# Designing an antibody Fv against ribosomal protein L38

The starting design was an antibody Fv set against helices and an adjoining loop of 60S ribosomal protein L38 from Mesangiospermae. All structures and binding effects described here were computed, not measured.

Target: MPKQIHEIKDFLLTARRKDARSVRIKRTKDAVKFKVRCSRYLYTLCVHDTDKANKLKQSLPPGLNVQEV

Starting design: VH: QVQLVQSGAEVKKPGASVKVSCKASGYTSDVYHISWVRQAPGQGIEWMGWINTDFEVPNYAQKVQGRVTMTTDRSTSTAYMDLRSLRSDDTAVYYCARSRRGDGSPYYYGLTLDVWGQGTTVTVSS VL: DVVMTQSPLSLPVTLGQPASISCRSSQSLVINNGDNLLNWFQQRPGQSPRRLIYKASNRASGVPDRFSGSGSGTDFTLKISRVEAEDVGFYYCMQATWLDPTFGGGTKVEIK

In silico complex, binder last:
Amino acid sequence: MPKQIHEIKDFLLTARRKDARSVRIKRTKDAVKFKVRCSRYLYTLCVHDTDKANKLKQSLPPGLNVQEV
Amino acid sequence: QVQLVQSGAEVKKPGASVKVSCKASGYTSDVYHISWVRQAPGQGIEWMGWINTDFEVPNYAQKVQGRVTMTTDRSTSTAYMDLRSLRSDDTAVYYCARSRRGDGSPYYYGLTLDVWGQGTTVTVSS
Amino acid sequence: DVVMTQSPLSLPVTLGQPASISCRSSQSLVINNGDNLLNWFQQRPGQSPRRLIYKASNRASGVPDRFSGSGSGTDFTLKISRVEAEDVGFYYCMQATWLDPTFGGGTKVEIK
Repeated sequence: MPKQIHEIKDFLLTARRKDARSVRIKRTKDAVKFKVRCSRYLYTLCVHDTDKANKLKQSLPPGLNVQEV
Repeated sequence: QVQLVQSGAEVKKPGASVKVSCKASGYTSDVYHISWVRQAPGQGIEWMGWINTDFEVPNYAQKVQGRVTMTTDRSTSTAYMDLRSLRSDDTAVYYCARSRRGDGSPYYYGLTLDVWGQGTTVTVSS
Repeated sequence: DVVMTQSPLSLPVTLGQPASISCRSSQSLVINNGDNLLNWFQQRPGQSPRRLIYKASNRASGVPDRFSGSGSGTDFTLKISRVEAEDVGFYYCMQATWLDPTFGGGTKVEIK
């Protein structure tokens, strides 16, 4: 079961972990979902503000594998 | 053009703290990171940390973790670096530098450090 | 941390002659799209650093075309085709691929 993250700051901190491997981004009708794969868990954040979602995408570490699906 | 103007030189005693400001002018609505580096006399450049200005999420170098706080004030377009528990080996010129965030296409990743402040000399002496 | 090693540490050059500075990283700087996030900075005496080269080979705005960057992966080079008096100072490489950016130790360029 994926773990939920509720704040953008916490998602950014999770994406900066040494065991973070990839991020998947899915845009839906109501939200943009960000999922970061770490060693043990998949962490999910839902962002409802499109502008904040675009800014978050641009804030991800450059060495991290980011895919928009 | 973006310019970064830093606060003036500081002389401090060991154990004190210093807060350096970095005011951006010509600032756009685009996302920026503000980085802080320092350069001790006769030494190379040492990264201290950076702060994401959209979310105010800092990332600190391990050497200064626990002694530094980096903040922003969007209403004044100013970033701050507060370094506490000063030691004589904190004597350096402190620089702020901005990074442009990628626009998504083509990306523009990471820390560009394309605009630098003029530097702030901090001297820590008994 | 990614270690950035510059050579030489000191580079005396004759005016009008070429200069070459090497930067080597302990890890590859290539990101997913093939770019290398390697920057070069110039610091003239008494001045703030300024960016010369980004993404290994792209000249920053306002930088003379006598400056060029090359390399990929772990090995990078900054070249000055004809050194001028204003080129005196320190040159630093910096990697931005990995989360905590790191600088090379610097190369001092001086005339004669």

Numbering is sequential along each chain. Heavy-chain F55 lay against target I8, L12, K55 and L56, while heavy-chain N52 hydrogen-bonded to target S59. Heavy-chain W50 and P58 and light-chain L99 met target R16, and the light chain also reached target P62, G63 and N65. This design was the first lead.

## Heavy-chain F to L at position 55, V to G at 57, G to N at 110; light-chain L to R at 99

This candidate was a poorer predicted binder than the start. It sat differently, with heavy-chain L55 against target I5, D10 and Y43. Heavy-chain N110 and light-chain R99 made new hydrogen bonds to the target backbone, apparently too little to offset the lost packing.

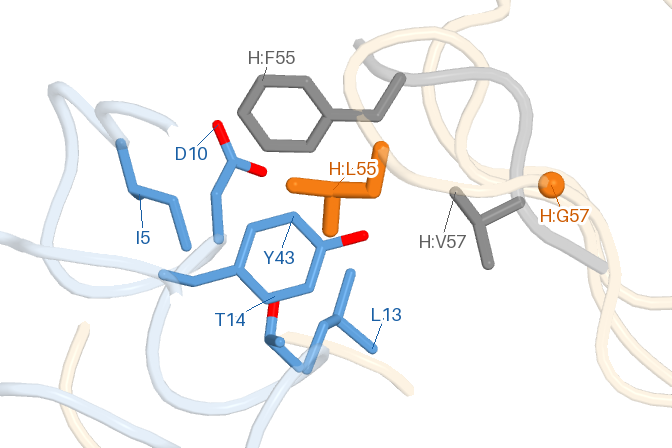
Heavy-chain F to L at 55 and V to G at 57 near target I5, D10 and Y43, old binder overlaid on the new pose (old side chains gray, new orange, target blue). Each close-up shows one of several predicted models, with close polar atoms joined by dashes; only those that persist from model to model count as bonds in the text.

## Heavy-chain V to Y at position 57, Y to F at 109

Predicted binding was greatly reduced, and no reliable pose emerged. Heavy-chain V57 had rested on target K9 and L12, where a ring may not fit.

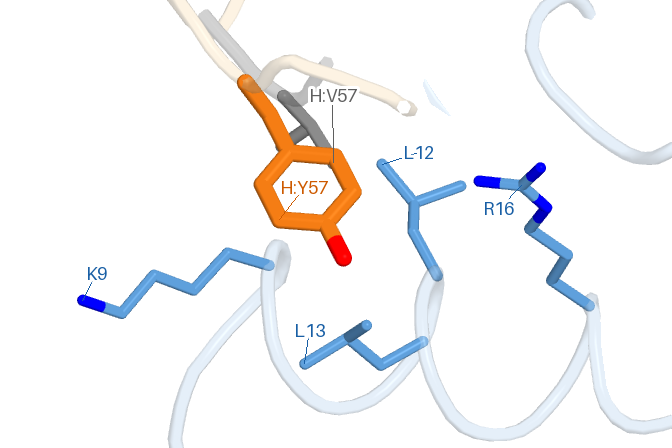
Heavy-chain V to Y at 57, with target K9, L12 and R16.

## Heavy-chain D to Y at position 54, R to T at 101

These replacements were predicted to strengthen binding. Heavy-chain Y54 gave up a salt bridge to target K55 but still lay against it. Heavy-chain T101 hydrogen-bonded to target Q58, which arginine had only grazed. Removing a positive charge near target K55 may also have helped. This candidate became the current lead.

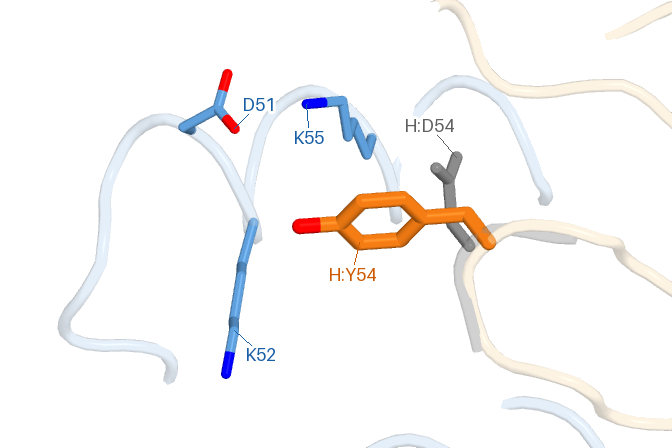
Heavy-chain D to Y at 54, with target D51, K52 and K55.

## Heavy-chain F to Y at position 55, N to K at 59, T to G at 101; light-chain L to F at 99

The candidate was a far poorer predicted binder and could not be placed reliably. The original residues had contacted target L12, R16 and Q58, among others, so the cause remained unclear.

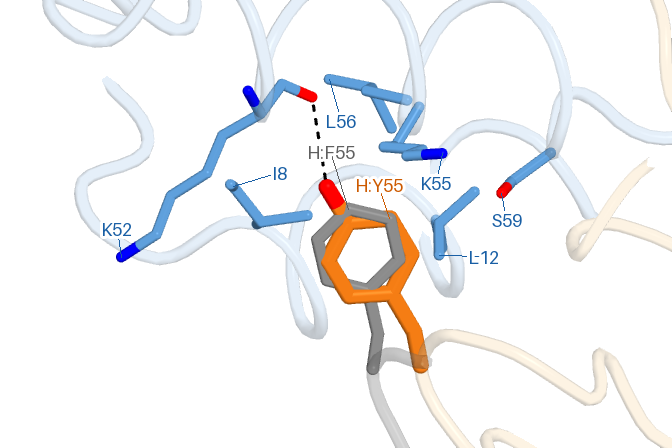
Heavy-chain F to Y at 55, with target I8, L12 and L56.

## Heavy-chain Y to S at position 107; light-chain N to Y at 32

Predicted binding was essentially unchanged, and the current lead stayed. Light-chain Y32 exchanged a hydrogen bond to target N65 for packing along G63, L64 and N65, perhaps an even trade. Heavy-chain position 107 had little contact to lose.

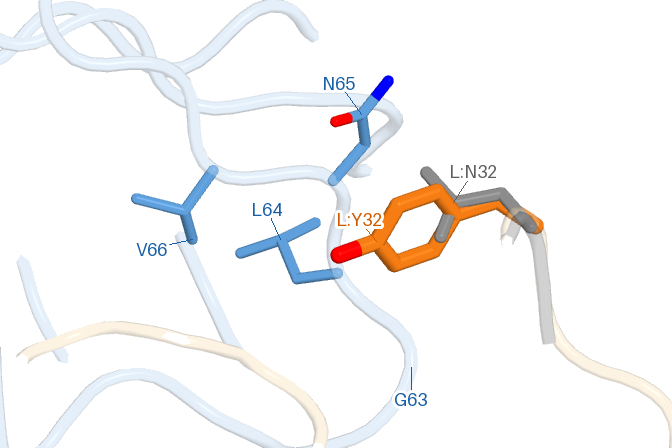
Light-chain N to Y at 32 near target G63 through V66, old binder overlaid on the new pose.

## Heavy-chain N to P at position 52, F to L at 55, Y to R at 108; light-chain T to Y at 97

This combination was predicted to bind more weakly. The pose shifted, heavy-chain P52 lacked asparagine's hydrogen bond to target S59, and heavy-chain L55 reached only target I8 and L56. Heavy-chain R108 also lost tyrosine's packing around target P61.

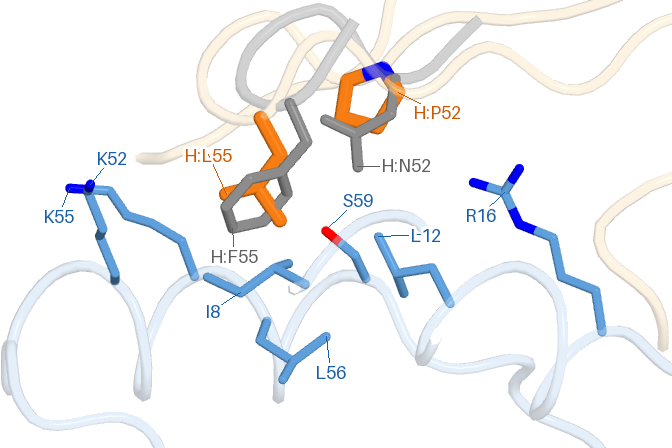
Heavy-chain F to L at 55 and N to P at 52, with target I8, L56 and S59.

## Heavy-chain P to E at position 58; light-chain N to Q at 32

The pair was predicted to weaken binding. Light-chain Q32 kept the hydrogen bond to target N65, but heavy-chain E58 lost the backbone hydrogen bond to target R16. Rigid proline may have held that backbone in place.

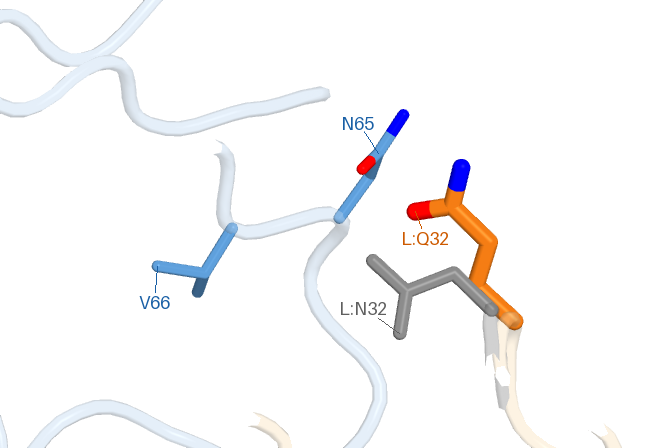
Light-chain N to Q at 32, with target N65 and V66.

## Heavy-chain V to A at position 31, F to W at 55

Predicted binding was reduced. Heavy-chain W55 still covered the hydrophobic patch and hydrogen-bonded to target S59. However, heavy-chain A31 scarcely reached target K55, and heavy-chain T101 lost its hydrogen bond to target Q58, possibly outweighing that gain.

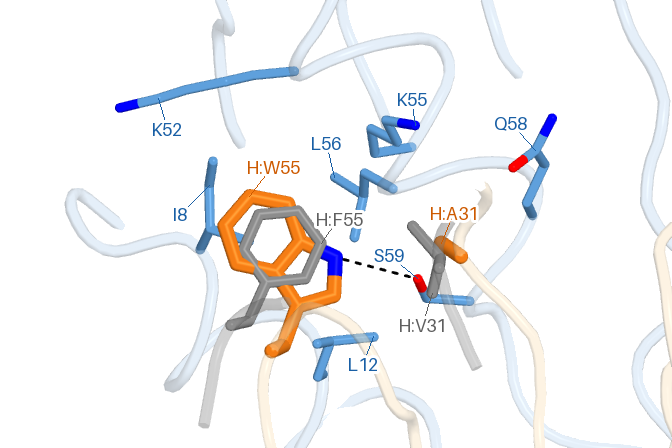
Heavy-chain F to W at 55 and V to A at 31, with target L12, K55 and S59.

## Heavy-chain Y to D at position 107, Y to E at 108; light-chain N to Y at 32, T to N at 97

This candidate was a better predicted binder and became the current lead. The contacts did not explain why: light-chain Y32 lay against target L64 and N65, but the other new residues made no lasting contact. The added negative charges may have suited this lysine- and arginine-rich target at a distance.

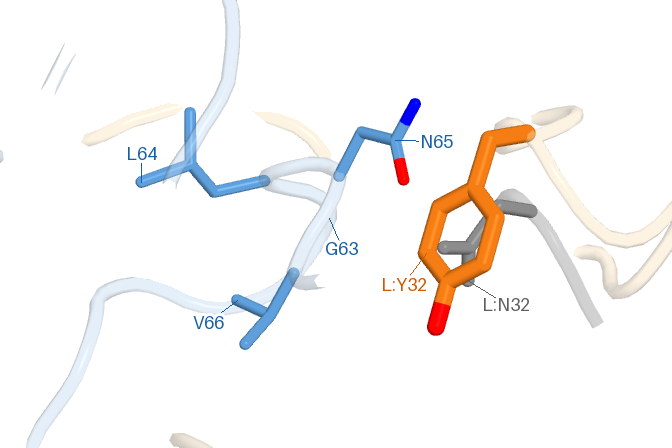
Light-chain N to Y at 32, with target L64 and N65.

## Heavy-chain G to A at position 110; light-chain I to P at 31

The result was a poorer predicted binder. Both positions only brushed the target, before and after, but heavy-chain Y109 lost its contact with target P62. Both replacements restrict the backbone, so loop shape may have mattered.

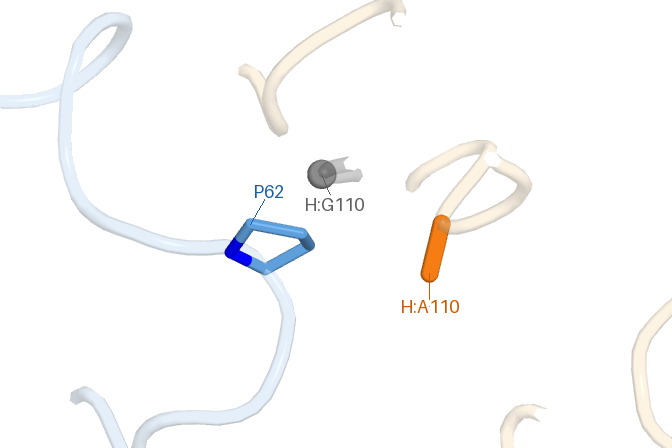
Heavy-chain G to A at 110 near target P62, old binder overlaid on the new pose.

## Heavy-chain F to R at position 55, G to H at 110

Predicted binding was sharply reduced, with no dependable pose. Putting a charge where heavy-chain F55 had met target I8, L12 and L56 was plausibly costly, though the histidine may have contributed.

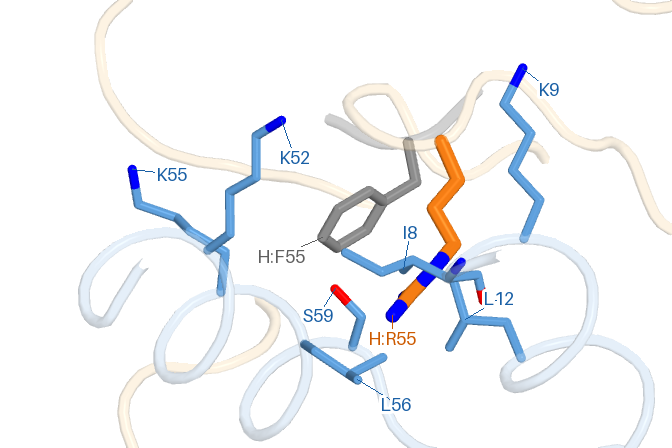
Heavy-chain F to R at 55 near target I8, L12 and L56, candidate overlaid on the earlier pose.

## Heavy-chain F to L at position 55, D to Y at 103, G to Y at 110, L to T at 111

This candidate was predicted to bind much more weakly. The new tyrosines reached target K57 and P62, but heavy-chain L55 lost target L12, K55 and S59, and heavy-chain V57 lost target L13 and R16. Contacts elsewhere apparently could not replace that hold on the helices.

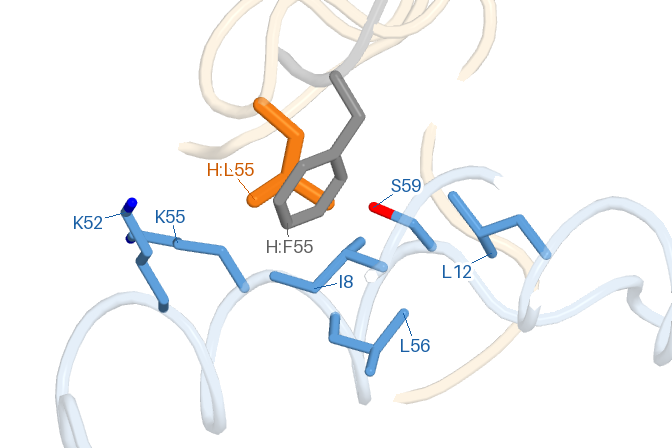
Heavy-chain F to L at 55, with target I8, L12 and L56.

## Heavy-chain H to G at position 33, N to Y at 52, Y to E at 54; light-chain N to R at 97

Together these were predicted to weaken binding. Heavy-chain Y52 touched target S59 without the former hydrogen bond. Heavy-chain E54 formed no salt bridge with target K55, and heavy-chain R74 now lay near that lysine, possibly repelling it.

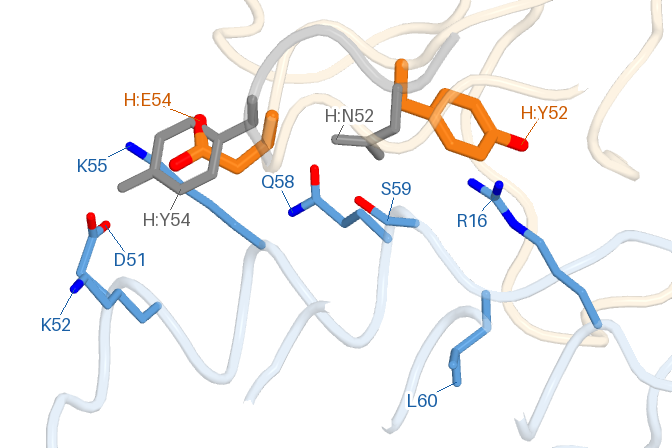
Heavy-chain N to Y at 52 and Y to E at 54, with target K55 and S59.

## Heavy-chain N to L at position 52; light-chain Y to L at 32, L to E at 37, L to G at 99

A far poorer predicted binder resulted. The heavy-chain L52 side chain could not hydrogen-bond to target S59, light-chain L32 lost most of tyrosine's contact, and light-chain G99 had no side chain to lay against target R16.

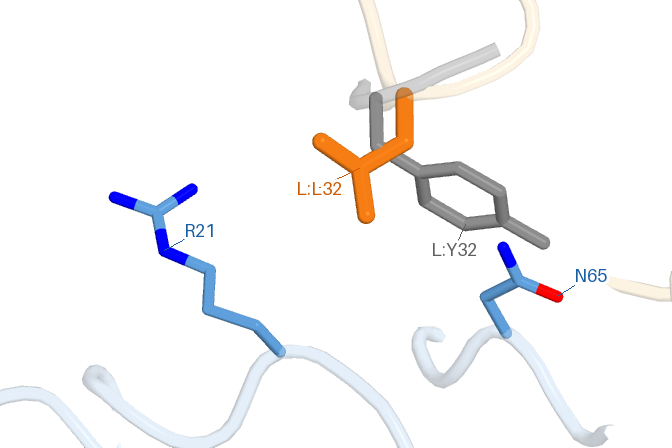
Light-chain Y to L at 32 near target R21 and N65, old binder overlaid on the new pose.

## Heavy-chain G to D at position 110; light-chain I to R at 31, Y to V at 32, L to Y at 99

Predicted binding was greatly reduced. Light-chain Y99 spread across target R16, R17 and K18, but the pose shifted and heavy-chain W50 and V57 lost target R16. The larger ring may have disturbed the arrangement around that arginine.

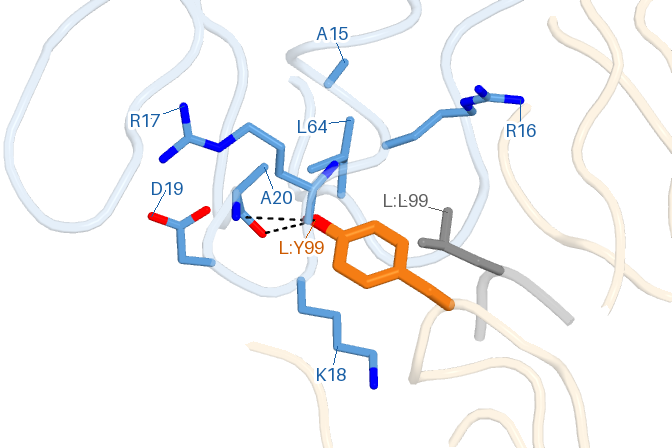
Light-chain L to Y at 99, with target R16, R17 and K18.

## Heavy-chain W to R at position 50, Y to I at 54, L to Q at 111; light-chain L to M at 99

This candidate was predicted to bind more weakly. Heavy-chain I54 and light-chain M99 kept their predecessors' contacts. Heavy-chain R50, however, put a positive charge beside target R16 in place of an aromatic face, a likely source of repulsion.

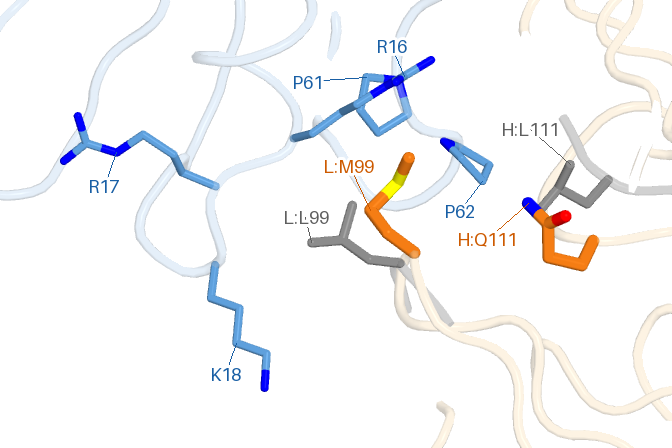
Light-chain L to M at 99 and heavy-chain L to Q at 111, with target R16, P61 and P62.

## Heavy-chain T to F at position 101; light-chain I to L at 31

Predicted binding was improved, and both replacements were kept. Threonine had touched target Q58, whereas heavy-chain F101 lay against target P61 and P62, whose rings suit aromatic partners. Heavy-chain G102 gained a backbone hydrogen bond with target Q58, and light-chain L31 settled against target G63. Either replacement could have contributed.

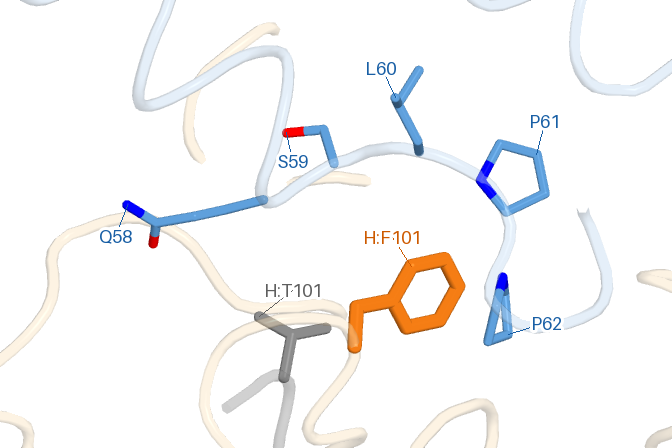
Heavy-chain T to F at 101 near target Q58, P61 and P62, old binder overlaid on the new pose.

## The final design and what the predictions favored

That last candidate was the best overall, predicted to bind far more tightly than the start. Its new residues were heavy-chain Y54, F101, D107 and E108 and light-chain L31, Y32 and N97.

Final design: VH: QVQLVQSGAEVKKPGASVKVSCKASGYTSDVYHISWVRQAPGQGIEWMGWINTYFEVPNYAQKVQGRVTMTTDRSTSTAYMDLRSLRSDDTAVYYCARSRFGDGSPDEYGLTLDVWGQGTTVTVSS VL: DVVMTQSPLSLPVTLGQPASISCRSSQSLVLYNGDNLLNWFQQRPGQSPRRLIYKASNRASGVPDRFSGSGSGTDFTLKISRVEAEDVGFYYCMQANWLDPTFGGGTKVEIK

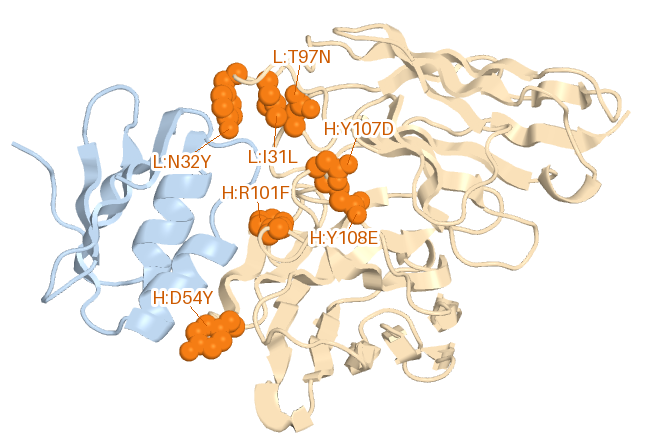
The final complex, with the target pale blue, the binder pale orange and side chains differing from the start as orange spheres.

No replacement was tried alone, so these preferences are inferred. On the helices, the predictions favored heavy-chain F55 against target I8, L12 and L56, a compact heavy-chain V57 nearby, and heavy-chain N52 hydrogen-bonding to target S59. Around target R16 they favored uncharged partners: heavy-chain W50 and P58 and light-chain L99.

Better predicted binders brought aromatic rings to heavy-chain position 54 by target K55, heavy-chain 101 by the target prolines and light-chain 32 by target L64 and N65, along with acidic residues at heavy-chain 107 and 108. The predictions argued against positive charge near target R16 or K55, and against replacing heavy-chain N52, F55 or G110 or light-chain L99, even when new contacts appeared.